Mutating a minibinder against a NifU domain protein

The target is a nitrogen-fixing NifU domain protein, or possibly one domain of it. Its site combines a helical stretch near the N-terminus with neighboring strands and loops.

Target sequence: MIDDLYSAKILTLVANMPRAGRLPAPDASSEKVAKLCGSKITVDVVVEDGKVVDFAQDVSACALGQAAAAILGRNVIGADLSDIELARDSLTAMLKTNGSPPAGRFAELAVLEPVKDYPARHASTLLAFEATVEAVRKATGAAETRTSTAGAA

Starting binder, a helical design of 63 residues: PSVEARQFKRNLTHLTDELLEDYPGHRKRIERFKNKVRNADADSPAEREALLQEFIRLRKSVQ

In silico complex, binder last:
Amino acid sequence: MIDDLYSAKILTLVANMPRAGRLPAPDASSEKVAKLCGSKITVDVVVEDGKVVDFAQDVSACALGQAAAAILGRNVIGADLSDIELARDSLTAMLKTNGSPPAGRFAELAVLEPVKDYPARHASTLLAFEATVEAVRKATGAAETRTSTAGAA
Amino acid sequence: PSVEARQFKRNLTHLTDELLEDYPGHRKRIERFKNKVRNADADSPAEREALLQEFIRLRKSVQ
């Protein structure tokens, strides 16, 4: 039952969605959909000097996707791409392969560890972080779009 | 209504719909709360907190 996943902390997070809405002039945006539950999250970012300096999210998700988005929104300002990628990867490992909870700026994600027992919810739980990795990658990739030549001579 | 109010009502409605799916024997009570959320003026943080506390009590009562 989904009720086993709802702590008071998760409910408080979802009632107070940080950075709700859209940015008027983002550096990049990403929309992700989790088809099984119909969750959709759109993320806008502004990146300066490799770090997120502004962020908005339009969240239409199940409770666990809302909780992950809330944790992301509370902690994303000041993060660089590697911080966000590590959080996405650590969250994935915690949910899918019994990995340690995420550490650092996104350590609040540990509250979602019980979701590991609900595989049908994993996609929704990851959605906000996946959208944000893509948006930040676009924003920083546009500034650093030199393709390294593969191979060595 | 503010972006914050719209997002809050959407989120709380989603939670209430999940609760209804899990506890259909409590349909009347849960739908009454859903109606309350739909009709709320959620522009104030105090009203949003009151609705959250009401949801928490409702969820606890149907478990």
């Amino acid at each position: 039952m989904i009720d086993d996943l709802y702590s008071a902390k998760i409910l408080t997070l979802v009632a107070n969605m940080p950075r709700a809405g859209r940015l008027p002039a983002p550096d990049a945006s990403s929309e992700k959909v989790a088809k099984l539950c119909g969750s959709k999250i759109t993320v806008d970012v502004v990146v300066e000097d490799g770090k997120v300096v502004d962020f908005a999210q339009d969240v239409s998700a199940c409770a666990l996707g809302q909780a992950a988005a809330a944790i992301l929104g509370r902690n994303v300002i000041g993060a660089d791409l590697s911080d966000i990628e590590l959080a996405r990867d650590s969250l994935t490992a915690m949910l899918k392969t019994n990995g340690s909870p995420p550490a650092g700026r996104f350590a609040e994600l540990a509250v979602l560890e019980p979701v590991k027992d609900y595989p049908a919810r994993h996609a929704s739980t990851l959605l906000a972080f996946e959208a944000t990795v893509e948006a930040v990658r676009k924003a920083t990739g546009a500034a650093e779009t030199r393709t390294s030549t593969a191979g060595a001579a | 209504p503010s972006v914050e109010a719209r997002q809050f009502k959407r989120n709380l409605t989603h939670l209430t719909d999940e609760l209804l799916e899990d506890y259909p024997g409590h349909r009347k009570r849960i739908e009454r709360f859903k109606n309350k959320v739909r009709n709320a003026d959620a522009d104030s943080p105090a009203e949003r907190e009151a609705l959250l506390q009401e949801f928490i009590r409702l969820r606890k009562s149907v478990q």

All structures and outcomes here are computed predictions, with no binding measurements behind them.

When N11F goes into the starting binder, predicted affinity for the target falls. Binder Asn11 hydrogen-bonds to the backbone of target Val14 and rests against target Gln66. Phenylalanine cannot make that bond and may be too bulky, although the variant has no reliable pose to confirm this. Asn11 stays.

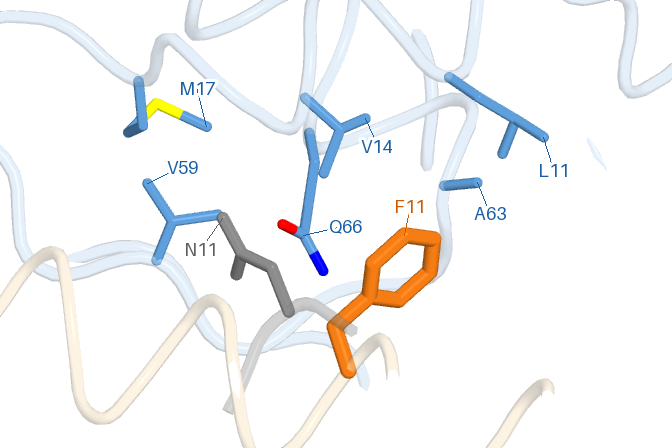
N11F near target Val14, Met17 and Gln66, with the old side chain gray, the new one orange and target residues blue. These views use one predicted model apiece and draw its polar contacts as dashes; the description keeps to bonds found in a majority of the models.

What R10E does to modelled binding, relative to the starting design, is essentially nothing. Binder Arg10 forms a salt bridge with target Asp58 and a hydrogen bond to the target's Val59 backbone. Reversing the charge might seem costly, and the variant's uncertain placement leaves the tie unexplained. Arg10 is retained.

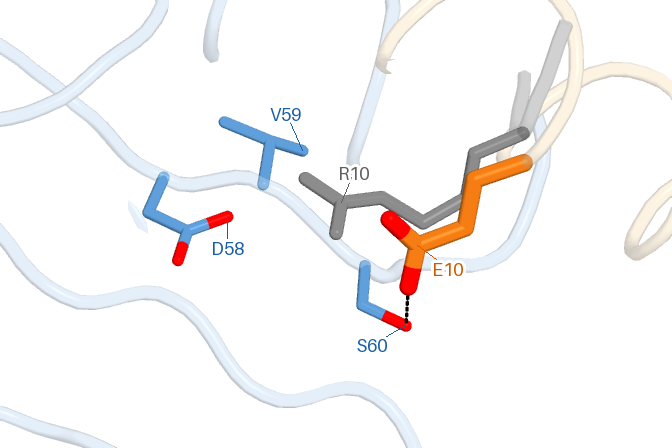
R10E beside target Asp58, Val59 and Ser60.

The V3P variant's affinity is estimated to be higher than that of the starting design. Binder Val3, early in the first helix, lies against target Ala20, whereas proline only grazes Ala20 and Gly21. Binder Arg10 also gains contact with target Ser60. Proline often suits the first turn of a helix, which may help here. V3P is carried forward.

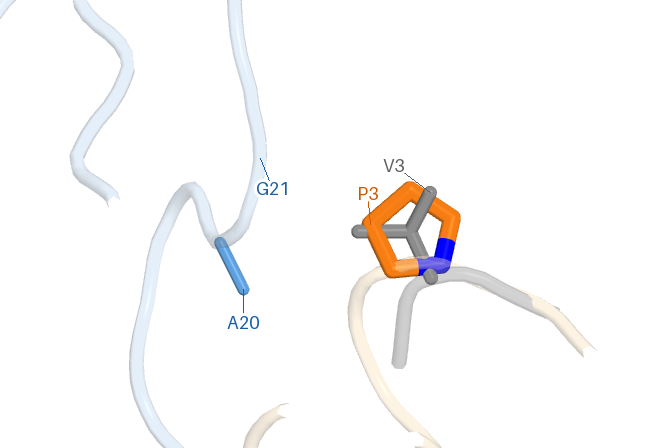
V3P beside target Ala20 and Gly21.

Given L12M, the variant is expected to surpass the best design so far in binding. Neither side chain at this first-helix position contacts the target steadily, though binder Arg59 gains a hydrogen bond to the backbone of target Tyr6. The benefit seems indirect, and L12M is kept.

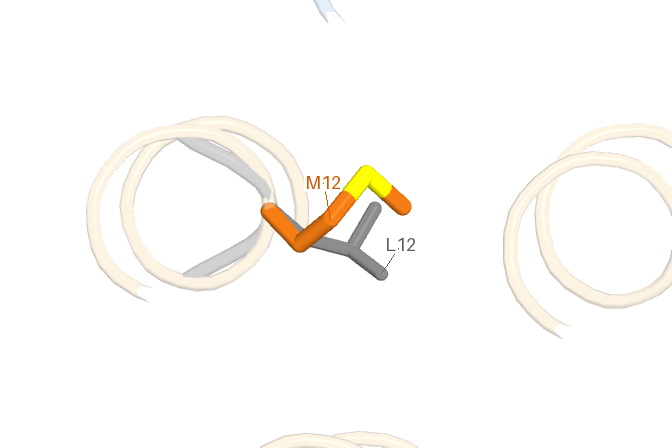
L12M, with no target residue close enough to be drawn.

For the binder carrying H14R/L19F, predicted association is favored over the best design so far. Binder His14 lies against target Ala61. The longer arginine keeps that contact, adds target Cys62 and hydrogen-bonds to the target's Cys37 backbone. Farther along the helix, binder Leu19 brushes target Asp3, while Phe19 has no steady partner. Binder Tyr23 gains a hydrogen bond to that aspartate, and binder Arg59 loses its bond to target Tyr6. Arginine's reach is a plausible contributor, but the mutations arrive together and both are kept.

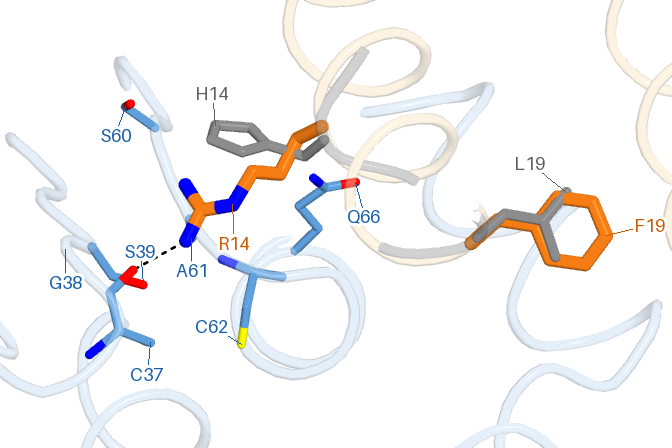
H14R/L19F with target Cys37, Ala61 and Cys62.

With Q7N/F8I/R10Y included, the binder is predicted to underperform the best design so far by a wide margin. Binder Gln7 fits against target Met17, Ala20 and Val59 and, like binder Arg10, bonds to the Val59 backbone. Binder Phe8 covers target Ala15. The variant cannot be placed reliably, perhaps because so much of this first-helix patch changes at once, and it is dropped.

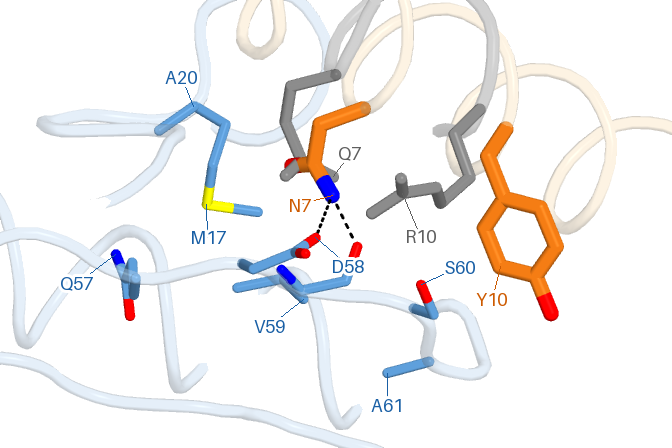
Q7N and R10Y near target Met17, Ala20, Asp58 and Val59.

When E18L goes into the binder, predicted affinity falls sharply. Binder Glu18, on the first helix, hydrogen-bonds to target Tyr6 and touches target Cys62. Leucine holds neither, and the bond from binder Tyr23 to target Asp3 also disappears, despite added contacts at binder Asn11. The spot appears to need a hydrogen-bond acceptor, so Glu18 stays.

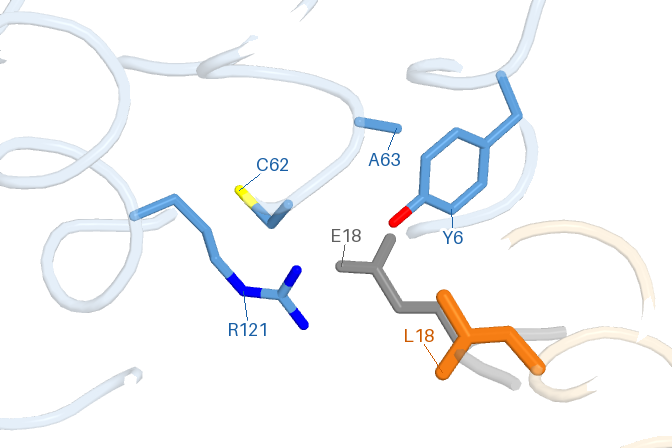
E18L among target Tyr6, Cys62, Ala63 and Arg121.

What R14F does to computed binding, relative to the best design so far, is reduce it greatly. The arginine's bond to the target's Cys37 backbone and its packing against Ala61 and Cys62 give way to glancing contacts with target Ala61 and Gln66. A rigid ring with no hydrogen-bond donor seems poorly suited to this exposed backbone. Binder Arg14 stays.

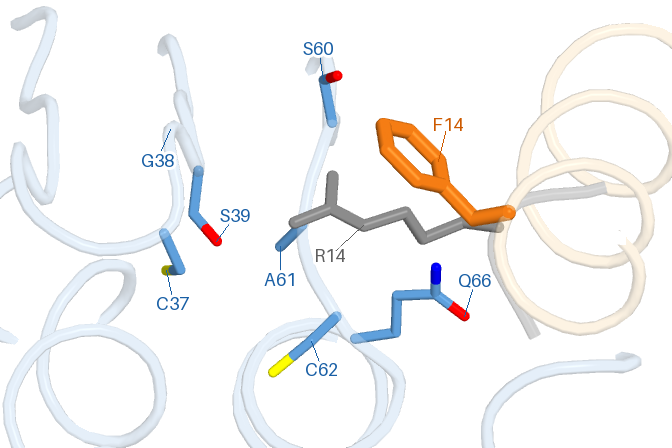
R14F near target Cys37, Ala61, Cys62 and Gln66.

The R10K/D22T/L52F variant's affinity is estimated to be lower than that of the best design so far. Binder Lys10 keeps the salt bridge to target Asp58 but bonds to target Ser60 in place of the Val59 backbone. Binder Thr22 removes a negative charge near target Asp3. On the third helix, binder Phe52 adds target Val14 to leucine's contacts with Leu11, Thr12 and Ala15, while binder Phe8 loses that alanine. Crowding or the lost backbone bond could outweigh the new contacts. None of the mutations is kept.

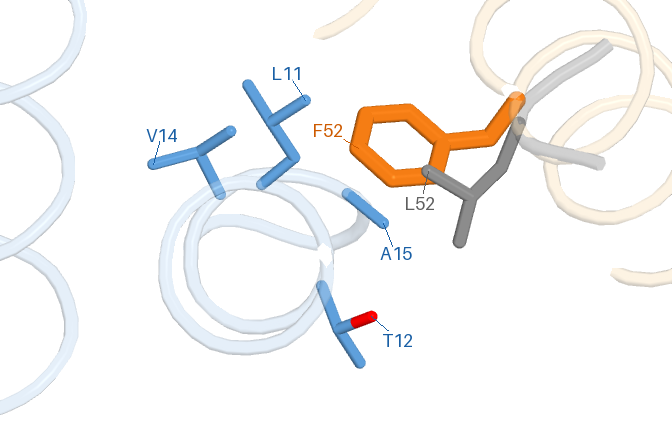
L52F against target Leu11, Thr12, Val14 and Ala15.

Given D22A/R32A/R59K, the variant is expected to bind better than the best design so far. Binder Ala22 removes the like charge beside target Asp3, and position 32, on the second helix, has no steady target contact before or after. Binder Lys59 rests against target Asp3 and Tyr6, giving up arginine's salt bridge and backbone bond to Asp3. Binder Phe19 and Tyr23 now reach target Ile2. Relief of repulsion may contribute, though it is not isolated. All three are carried forward.

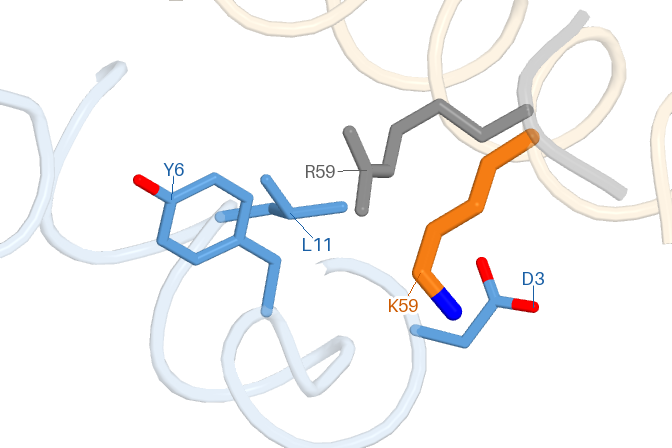
R59K with target Asp3, Tyr6 and Leu11.

For the binder carrying F55N, modelled association is disfavored relative to the best design so far. Binder Phe55, on the third helix, covers target Leu11, which the small, polar asparagine hardly reaches. Binder Phe19 also loses target Ile2. Reduced hydrophobic packing probably outweighs gains at binder Met12, Ile56 and Lys59, and Phe55 stays.

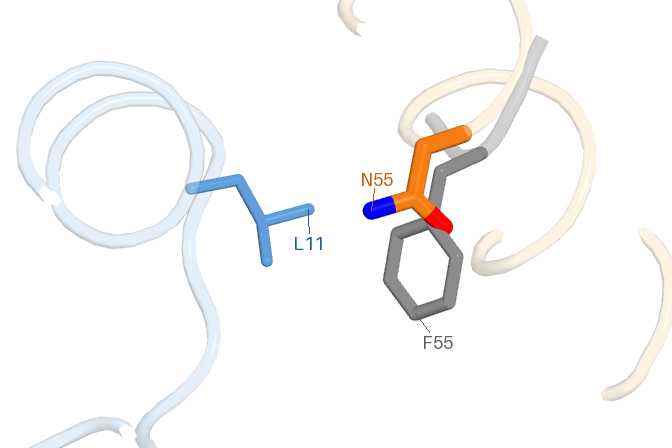
F55N beside target Leu11.

With Y23W/E31L/F33L included, the binder is predicted to outbind the best design so far. In the loop after the first helix, binder Tyr23 touches target Ile2, whereas tryptophan lies against target Asp3 and Tyr6 and hydrogen-bonds to the aspartate. The second-helix positions make no steady target contact in either form. Nearby packing shifts: binder Met12 gains target Val14 and Ala15, and binder Phe19 moves from target Ile2 to Leu11 as binder Phe55 recedes from it. Either the indole or internal repacking could be responsible, and the whole set is kept.

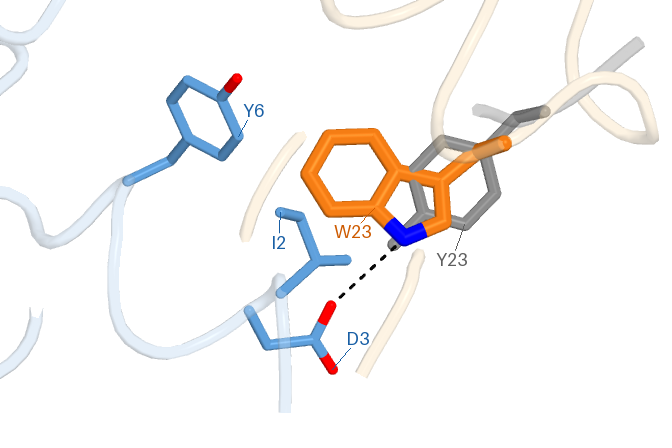
Y23W with target Ile2, Asp3 and Tyr6.

When P3F/N11Q/L52Y goes into the binder, predicted affinity drops steeply. Binder Phe3 settles against target Ala20, Gly21 and Asp58, binder Gln11 keeps the bond to target Val14 and adds Met17, and binder Tyr52 gains a hydrogen bond to target Thr12. However, binder Gln7 loses its packing against target Met17 and Ala20. The larger side chains may displace a well-fitted neighbor, and the variant is discarded.

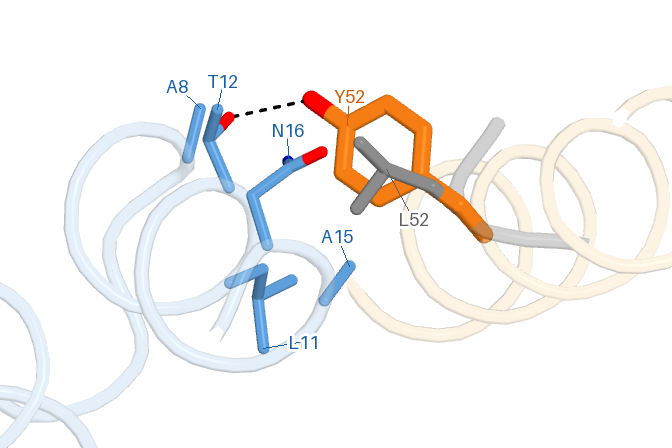
L52Y near target Leu11, Thr12 and Ala15.

What L15A/F19Y/K59Y does to modelled binding, relative to the best design so far, is reduce it. All three positions keep contact with target Tyr6 but lose target Leu11, and position 59 also loses target Asp3. Binder Arg14 and Glu18 give up their bonds to the backbone of target Cys37 and Ala63, respectively. Uncovering the leucine may loosen the adjoining polar contacts. The set is dropped.

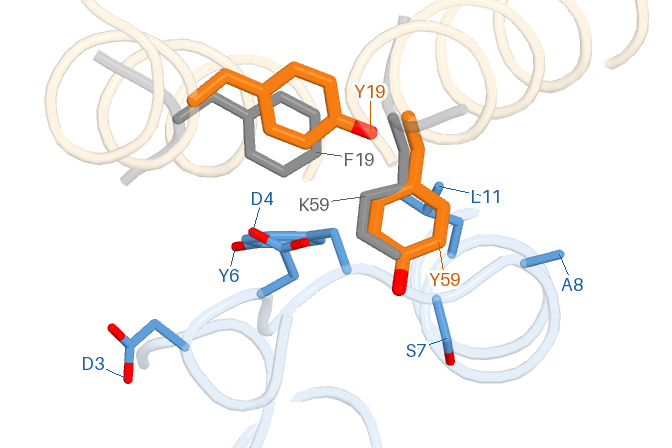
K59Y and F19Y near target Asp3, Tyr6, Ser7 and Leu11.

The P3M/R10Q/M12E variant's affinity is estimated to be below that of the best design so far. Binder Met3, like proline, only skims the target. Binder Gln10 holds none of arginine's contacts, and binder Glu12 withdraws from target Val14 and Ala15. Binder Asn11 also loses its backbone bond. A charge facing that nonpolar patch is a plausible cause, though not tested alone. These mutations are not kept.

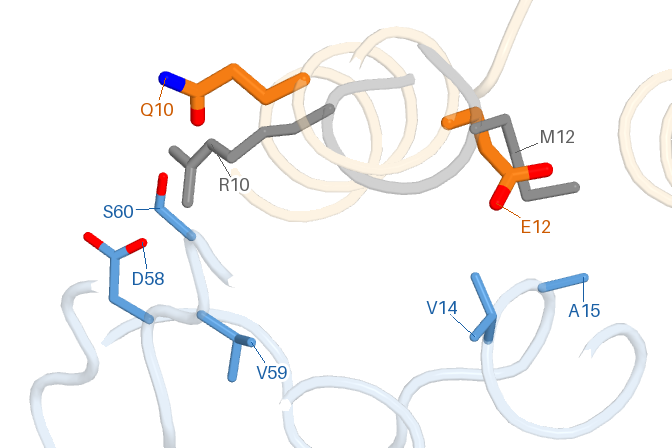
R10Q and M12E with target Val14, Ala15, Asp58 and Val59.

Given N11D/F55W/I56E, the variant is expected to fall far short of the best design so far in binding. It puts one acid where binder Asn11 bonds to the target's Val14 backbone and another where binder Ile56 meets target Leu11, beside an enlarged ring. No dependable pose emerges, but losing a donor and burying charge are both likely to hurt. The variant is set aside.

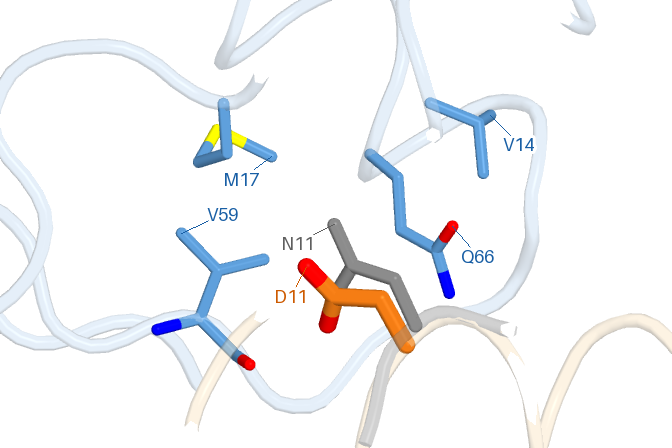
N11D laid onto the earlier design's pose, near target Val14, Met17 and Gln66.

For the binder carrying R10Y, predicted association is on par with the best design so far. Tyrosine loses the links to target Asp58 and Val59 but stays against Ser60 and bonds to the target's Ala61 backbone. Together with R10E, this suggests that the salt bridge is dispensable, and that Q7N/F8I/R10Y may have suffered mainly from its other mutations. Binder Arg10 is retained.

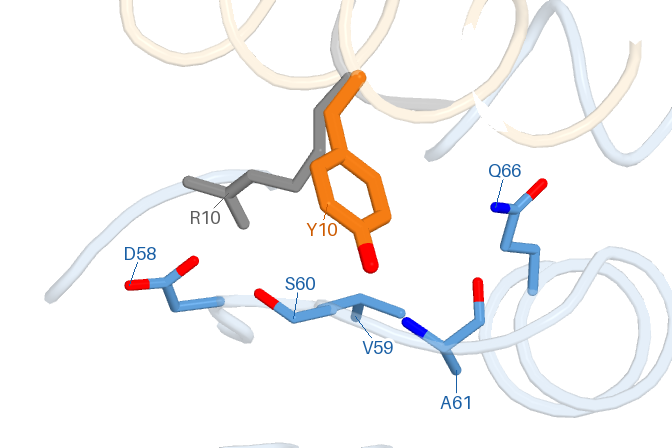
R10Y beside target Asp58, Val59, Ser60 and Ala61.

The best design overall carries V3P/L12M/H14R/L19F/D22A/Y23W/E31L/R32A/F33L/R59K. It has a confidently modelled interface and is predicted to bind far better than the start.

Final sequence: PSPEARQFKRNMTRLTDEFLEAWPGHRKRILALKNKVRNADADSPAEREALLQEFIRLKKSVQ

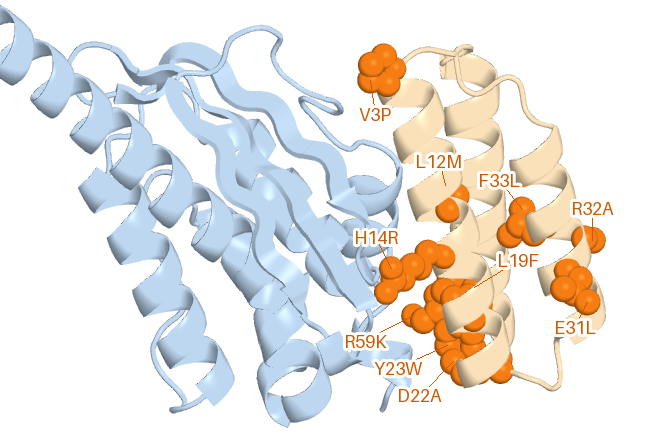
The final complex, with the target pale blue, the binder pale orange and side chains that differ from the start as orange spheres.

The predictions favor a first helix with well-placed polar side chains. Single mutations support binder Asn11 as a small amide facing the target's Val14 backbone, binder Arg14 as a long donor reaching target Cys37 and Gly38, and binder Glu18 as an acceptor for target Tyr6 and the Ala63 backbone. Binder Gln7 has support only from combined changes. Proline suits binder position 3, and position 10 is tolerant.

They also favor hydrophobic cover over target Tyr6, Leu11, Val14 and Ala15, supplied by binder Phe8, Met12, Leu15, Phe19, Leu52 and Ile56, with Phe55 alongside. Around target Asp3, the favored combination is binder Ala22, Trp23 and Lys59, none tested alone. The predictions argue against nonpolar replacements at binder positions 11, 14 and 18 and, more tentatively, against acids facing the hydrophobic patch or target Asp3, and against bulky rings at binder position 52.